# Antibody edits at a polar site on the SRSF6 RRM domain

A surface rich in arginine, asparagine and exposed backbone poses a chemical problem: a binder must replace the water around these groups with suitably placed partners, with little hydrophobic surface to help. Here an antibody Fv addresses such a site on the RRM domain of human serine/arginine-rich splicing factor 6 (SRSF6). All structures are modeled, and every binding effect is a prediction rather than a measurement.

Target: YRLIVENLSSRCSWQDLKDFMRQAGEVTYADAHKERTNEGVIEFRSYSDMKRALDKLDGTEINGRNIRLIEDKP

Starting design: VH: QITLKESGPTLVKPTQTLTLTCTFSGFSLTKSQKSVSWIRQPPGKALEWLASIFSNDNKFYNPSLKSRLTVTKDTSKNQVVLTMTNMDPVDTATYYCARLENGAFAYWGQGTLVTVSS VL: DIQMTQSPSSLSTSVGDRVTITCRASQDINSFLAWYQQKPGKAPKLLIYDADNLRSGVASRFSGSGSGTDFTFTISSLQPEDVATYFCQQDRDDPLTFGQGTKLEIK

Predicted complex (target, then binder):
Amino acid sequence: YRLIVENLSSRCSWQDLKDFMRQAGEVTYADAHKERTNEGVIEFRSYSDMKRALDKLDGTEINGRNIRLIEDKP
Amino acid sequence: QITLKESGPTLVKPTQTLTLTCTFSGFSLTKSQKSVSWIRQPPGKALEWLASIFSNDNKFYNPSLKSRLTVTKDTSKNQVVLTMTNMDPVDTATYYCARLENGAFAYWGQGTLVTVSS
Amino acid sequence: DIQMTQSPSSLSTSVGDRVTITCRASQDINSFLAWYQQKPGKAPKLLIYDADNLRSGVASRFSGSGSGTDFTFTISSLQPEDVATYFCQQDRDDPLTFGQGTKLEIK
């Protein structure tokens, strides 16, 4: 259950992103700036955790920039 | 209401260490993703970012000045302290503390002019 | 470091005129650009963030556009209180860098 994180500050490491997203649920994968600079990927164990992140964390600030969360559907 | 104010010496001799304090109100560095940054402006010149410190104690420094800069926070006093070593006349500038929000500095102190002179 | 170059360095125009200031980044900064107004002896005032978002409480005559390396700041109808120096700033990568400024005057 993947979200694409856009607007990610270059100051935000994958560890920072993972730690921040844990407030929504159990994080099973995180990367930052890997495929594209200022983007990241976050995966949750459950759909409900992913939906909680979309509801509660979209548009919130990490390291001085507000992020956007986009559901990564196949 | 968010406010920030710089305090410290206005005159420093070459080679001395500058210590500036930013006292802020209307937000806290104890939780959430808040920050305080230091920015200077030499008379008639462009602004230069110096350092940022975040609530989680992550610190970021301008690489050209990193060896001379230290930024710390005292969350119980709502203060951030900048230390800059080995001051030189070229470091004469107005020093601001500010808060970064959405990639931009939305809140600024009044600034304090620091003159470095024999 | 990402260099921010503003054009023009100074501008003199009349009340009611449209003002355009440009900012060029030495490399792609997405839309991670802010515009500030600074009056003599005062701290900068944030007008626009993320290239085109007007800060709450800022007059609607101010606007911004652009992405990548080329950005434009516009005052649709210059007012007497708009006399100031205007700066761009990038937040794509550390160190955060500012343009050298554009001094705006009324003739």

HC and LC mark the binder's heavy and light chains, each numbered sequentially rather than by an antibody scheme. Each candidate derives from the incumbent, the best design so far.

## HC Phe54→Leu and HC Glu101→His

HC Phe54 in CDR-H2 rests against target Arg11 and Asn63, while HC Glu101 in CDR-H3 lies near the like-charged target Glu61. These edits are predicted to render the binder less potent at binding than the incumbent. No reliable pose emerges, but losing the aromatic ring plausibly outweighs any relief of repulsion.

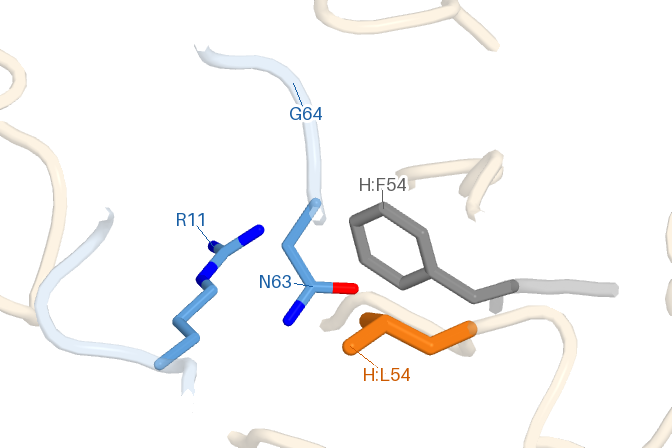
HC Phe54→Leu, with the old side chain gray, the new one orange, and target Arg11, Asn63 and Gly64 blue. Each close-up shows one of several predicted models, with close polar atoms joined by dashes; the description keeps to bonds found in a majority of the models.

## HC Asn58→Leu and HC Leu100→Tyr

HC Asn58 in CDR-H2 grazes target Asp16, and HC Leu100 in CDR-H3 lies against target Gly64. According to the prediction, this candidate binds far worse than the incumbent. Its contacts are uncertain, although tyrosine may be too bulky so near the target backbone.

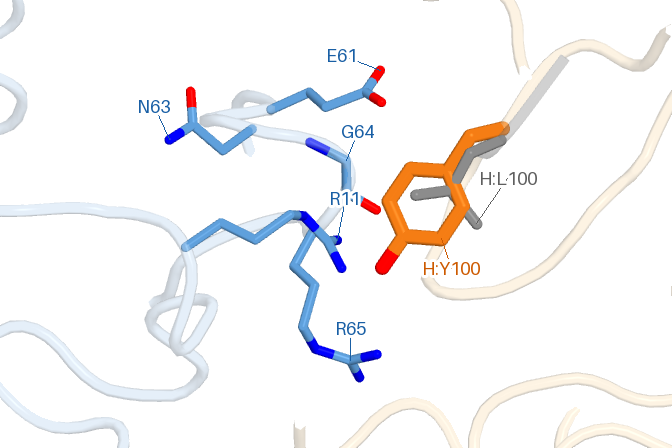
HC Leu100→Tyr overlaid on the incumbent's pose, near target Glu61, Asn63, Gly64 and Arg65.

## HC Leu100→Phe and LC Asp91→Ser

HC Leu100 touches target Gly64, and LC Asp91 in CDR-L3 forms salt bridges with target Arg11 and Arg65. Relative to the incumbent, the candidate is predicted to bind worse. Its placement is unresolved, but serine cannot balance either arginine's charge, which may contribute.

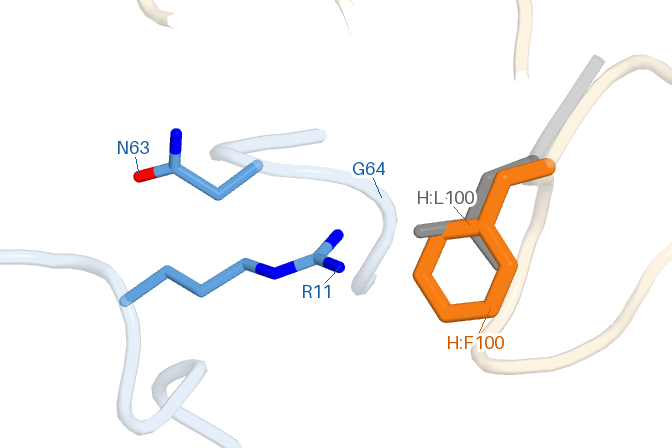
HC Leu100→Phe beside target Arg11, Asn63 and Gly64.

## LC Asp91→Lys and LC Leu96→Glu

Within CDR-L3, LC Asp91 pairs with both target arginines, whereas LC Leu96 only brushes target Arg11. With these edits in place, the binder is expected to underperform the incumbent by a wide margin. The geometry is uncertain; lysine presumably repels the arginines more than the added glutamate can offset.

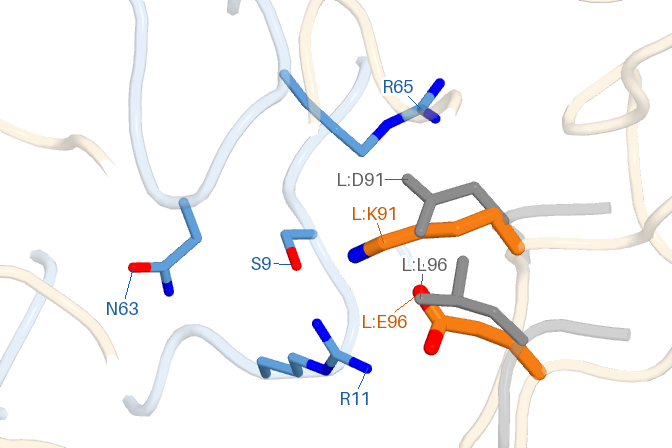
LC Asp91→Lys and LC Leu96→Glu with target Ser9, Arg11, Asn63 and Arg65.

## HC Phe60→Tyr and HC Leu100→Thr

HC Phe60 in CDR-H2 leans on target Arg11, and HC Leu100 on target Gly64. The computed reading is a probable large loss in affinity against the incumbent. Threonine may cover the glycine poorly, but without a dependable pose or single edits, the two effects cannot be separated.

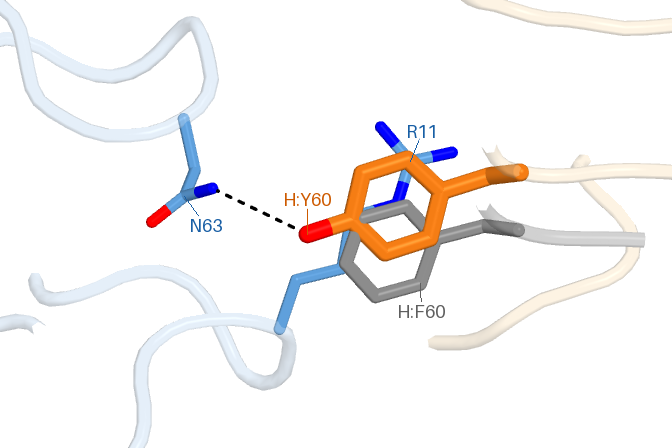
HC Phe60→Tyr beside target Arg11 and Asn63.

## HC Phe54→Trp and LC Asp50→His

HC Phe54 contacts target Arg11 and Asn63, and LC Asp50 in CDR-L2 forms a salt bridge with target Arg65. These edits are predicted to render binding much weaker than the incumbent's. New contacts cannot be assigned, but charge loss and crowding by the larger ring are both plausible causes.

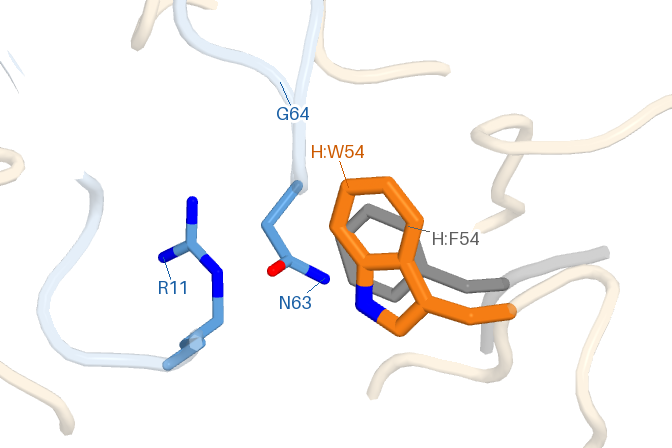
HC Phe54→Trp with target Arg11, Asn63 and Gly64.

## HC Asn102→Tyr and LC Asp94→Leu

HC Asn102 in CDR-H3 hydrogen-bonds to target Asn66 and, backbone to backbone, to target Gly64. LC Asp94 in CDR-L3 lies along target Arg11 in a salt bridge. According to the prediction, the candidate binds about as well as the incumbent, which is retained.

The tyrosine keeps the backbone bond and now packs against target Asn66. The leucine preserves contact with target Arg11 without the charge, while HC Lys34 gains a salt bridge to target Glu61. These gains and losses may cancel.

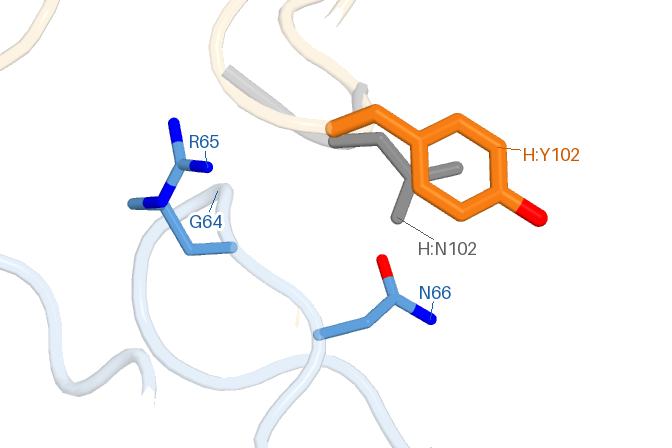
HC Asn102→Tyr beside target Gly64, Arg65 and Asn66.

## HC Leu100→Tyr and LC Phe32→Leu

HC Leu100 meets target Gly64, and LC Phe32 in CDR-L1 covers target Asn7, Asn38 and Arg65. Compared with the incumbent, this candidate is expected to bind worse. The pose is unreliable, but leucine lacks the flat face that suits amide and guanidinium groups, and tyrosine may crowd the glycine.

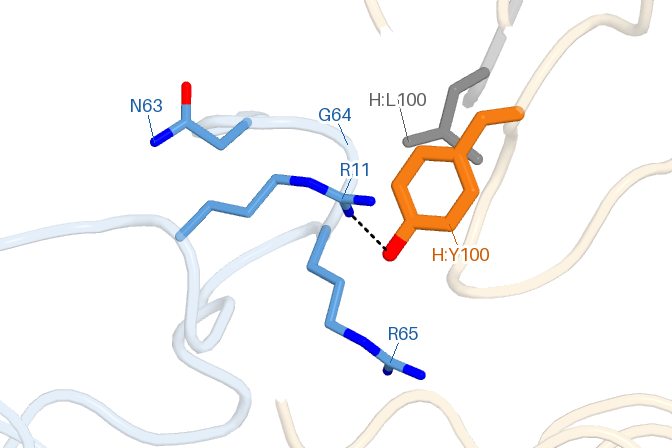
HC Leu100→Tyr with target Arg11, Asn63, Gly64 and Arg65.

## HC Lys34→Arg and LC Phe32→Ser

HC Lys34 in CDR-H1 has only marginal contact with target Glu61, while LC Phe32 spans target Asn7, Asn38 and Arg65. Carrying both edits, the binder is predicted to fall short of the incumbent. No clear arrangement emerges; serine probably leaves the ring's patch uncovered.

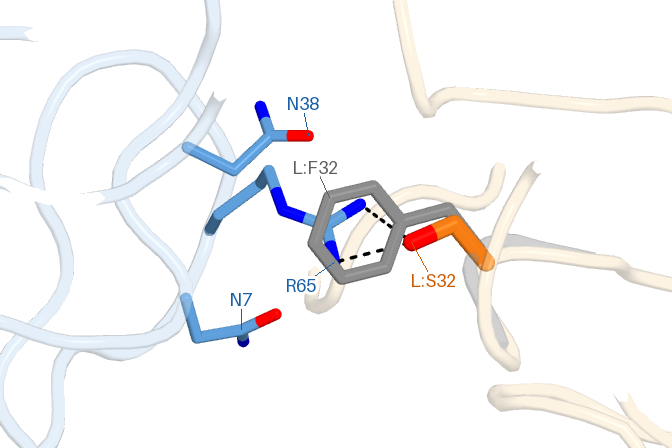
LC Phe32→Ser beside target Asn7, Asn38 and Arg65.

## HC Phe54→Asn and LC Asp91→Asn

Both original residues engage target Arg11, with HC Phe54 also reaching target Asn63 and LC Asp91 target Arg65. The modeled result is a large drop in affinity from the incumbent. Contacts are unresolved, but depriving one arginine of both aromatic cover and a counter-charge could explain it.

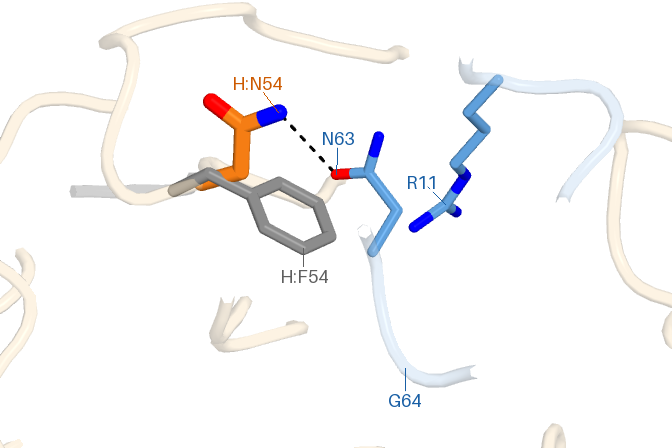
HC Phe54→Asn with target Arg11, Asn63 and Gly64.

## HC Asn58→Asp and HC Gly103→Lys

HC Asn58 just reaches target Asp16, and HC Gly103 in CDR-H3 shares a backbone hydrogen bond with target Gly64. The edits are expected to leave the binder far less potent at binding than the incumbent. Although no pose is trustworthy, lysine could obstruct the close backbone approach, and the new aspartate could repel target Asp16.

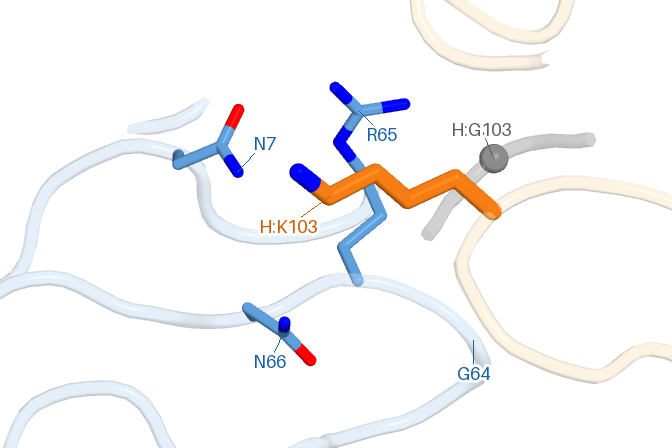
HC Gly103→Lys near target Asn7, Gly64, Arg65 and Asn66.

## LC Asn30→His and LC Asp94→Glu

LC Asn30 in CDR-L1 hydrogen-bonds to target Asn38, and LC Asp94 packs and pairs with target Arg11. According to the prediction, this candidate binds better than the incumbent, and both edits are carried forward.

Histidine keeps the hydrogen bond and adds packing against target Asn38. Glutamate still touches target Arg11 but loses the salt bridge. Elsewhere, HC Asn102 bonds to the backbone of target Asn66, and LC Arg92 trades packing for a hydrogen bond at target Thr37. The gain may therefore reflect fit more than charge.

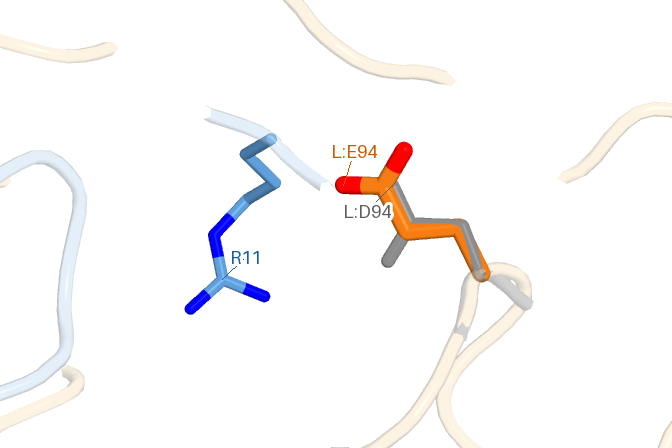
LC Asp94→Glu beside target Arg11.

## HC Leu100→Gly and HC Gly103→Lys

Both positions meet target Gly64, HC Leu100 through packing and HC Gly103 through its backbone. Relative to the incumbent, the candidate is predicted to bind far worse. Its pose is undetermined, but relocating bulk and flexibility within CDR-H3 could distort the loop.

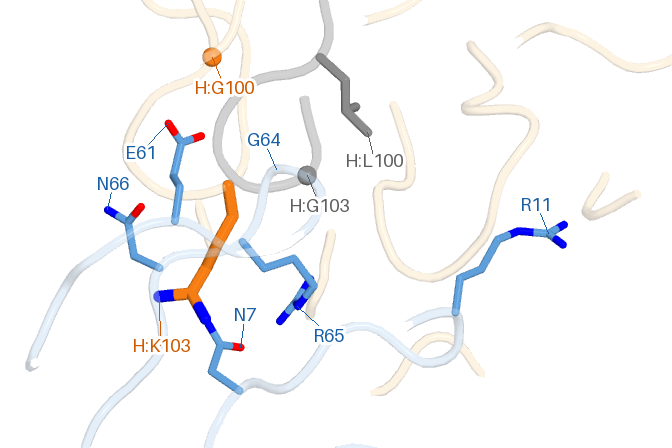
HC Gly103→Lys and HC Leu100→Gly near target Glu61, Gly64, Arg65 and Asn66.

## HC Phe60→Tyr and LC Phe32→Trp

HC Phe60 rests on target Arg11, and LC Phe32 on target Asn7, Asn38 and Arg65. With these edits in place, the binder is predicted to outperform the incumbent, and it takes over that role.

Tyrosine retains the packing and adds hydrogen bonds to target Asn63 and the target Arg11 backbone. Tryptophan covers the same residues as before with a broader ring. Together these may outweigh the loss of LC His30 packing on target Asn38 and of the LC Arg92 bond to target Thr37. The earlier loss with HC Phe60→Tyr may thus stem from its partner, HC Leu100→Thr.

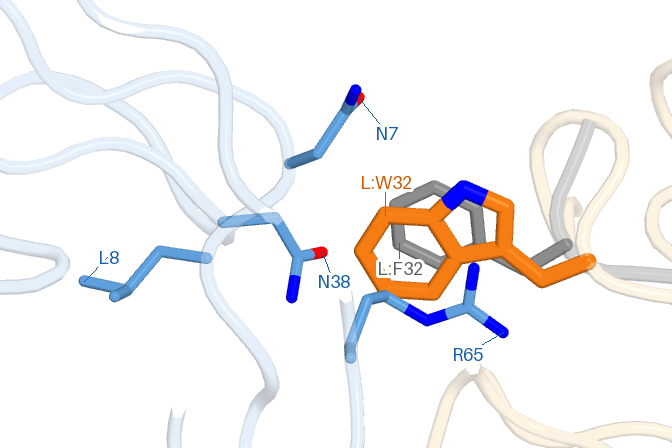
LC Phe32→Trp with target Asn7, Leu8, Asn38 and Arg65.

## HC Gln33→Asp and LC Trp32→Tyr

HC Gln33 in CDR-H1 nestles against target Phe20, Glu61 and Ile62 and bonds to the target Asn63 backbone. LC Trp32 covers target Asn7, Asn38 and Arg65. The computed verdict is a probable large loss in affinity, so the incumbent stays.

Aspartate bonds to the backbone of target Ile62 and Asn63 but packs only against the isoleucine. Tyrosine exchanges packing for a hydrogen bond at target Asn7. HC Asn102 and LC Arg92 also gain bonds, to target Glu61 and Thr37 respectively. Reduced packing and a negative charge near target Glu61 plausibly outweigh these additions.

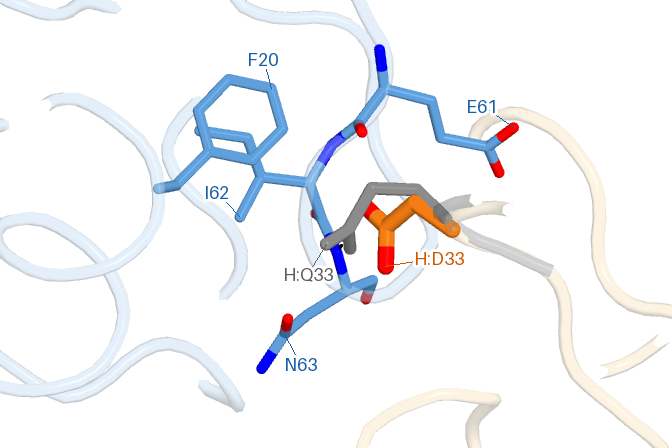
HC Gln33→Asp beside target Phe20, Glu61, Ile62 and Asn63.

## The resulting design and the site's preferences

The best design carries HC Phe60→Tyr, LC Asn30→His, LC Phe32→Trp and LC Asp94→Glu. It is predicted to bind far better than the starting design, with moderate confidence in the modeled interface.

Final design: VH: QITLKESGPTLVKPTQTLTLTCTFSGFSLTKSQKSVSWIRQPPGKALEWLASIFSNDNKYYNPSLKSRLTVTKDTSKNQVVLTMTNMDPVDTATYYCARLENGAFAYWGQGTLVTVSS VL: DIQMTQSPSSLSTSVGDRVTITCRASQDIHSWLAWYQQKPGKAPKLLIYDADNLRSGVASRFSGSGSGTDFTFTISSLQPEDVATYFCQQDRDEPLTFGQGTKLEIK

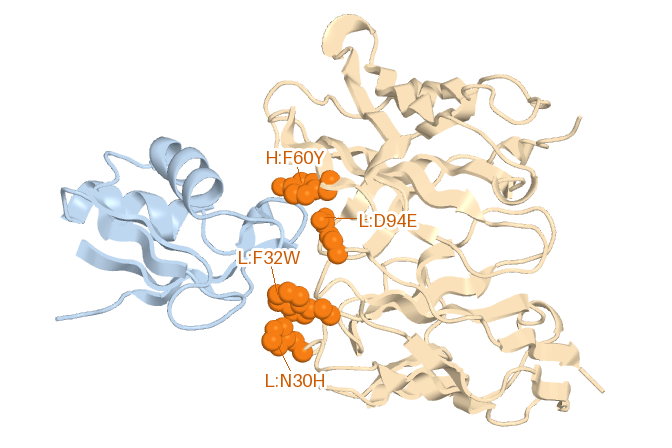
The final complex, with the target pale blue, the binder pale orange and side chains that differ from the start as orange spheres.

Because all edits come in pairs, preferences at single positions remain inferences. The predictions favor surrounding target Arg11 and Arg65 with carboxylates (LC Asp50 and LC Asp91) and aromatic rings (HC Phe54, HC Tyr60 and LC Trp32). They also favor backbone pairing of HC Asn102 and HC Gly103 with target Gly64, and a neutral side chain that both packs and hydrogen-bonds at HC Gln33. LC His30, LC Arg92 and LC Asp93 supply polar partners for target Asn38 and Ser10, while a salt bridge from LC position 94 appears dispensable.

The predictions disfavor neutralizing or reversing LC Asp91, neutralizing LC Asp50, replacing HC Phe54, shrinking LC Trp32, or placing aspartate at HC position 33 or lysine at HC position 103. They also favor keeping HC Leu100: although it is not among the main final contacts, every candidate that replaces it is predicted to bind worse.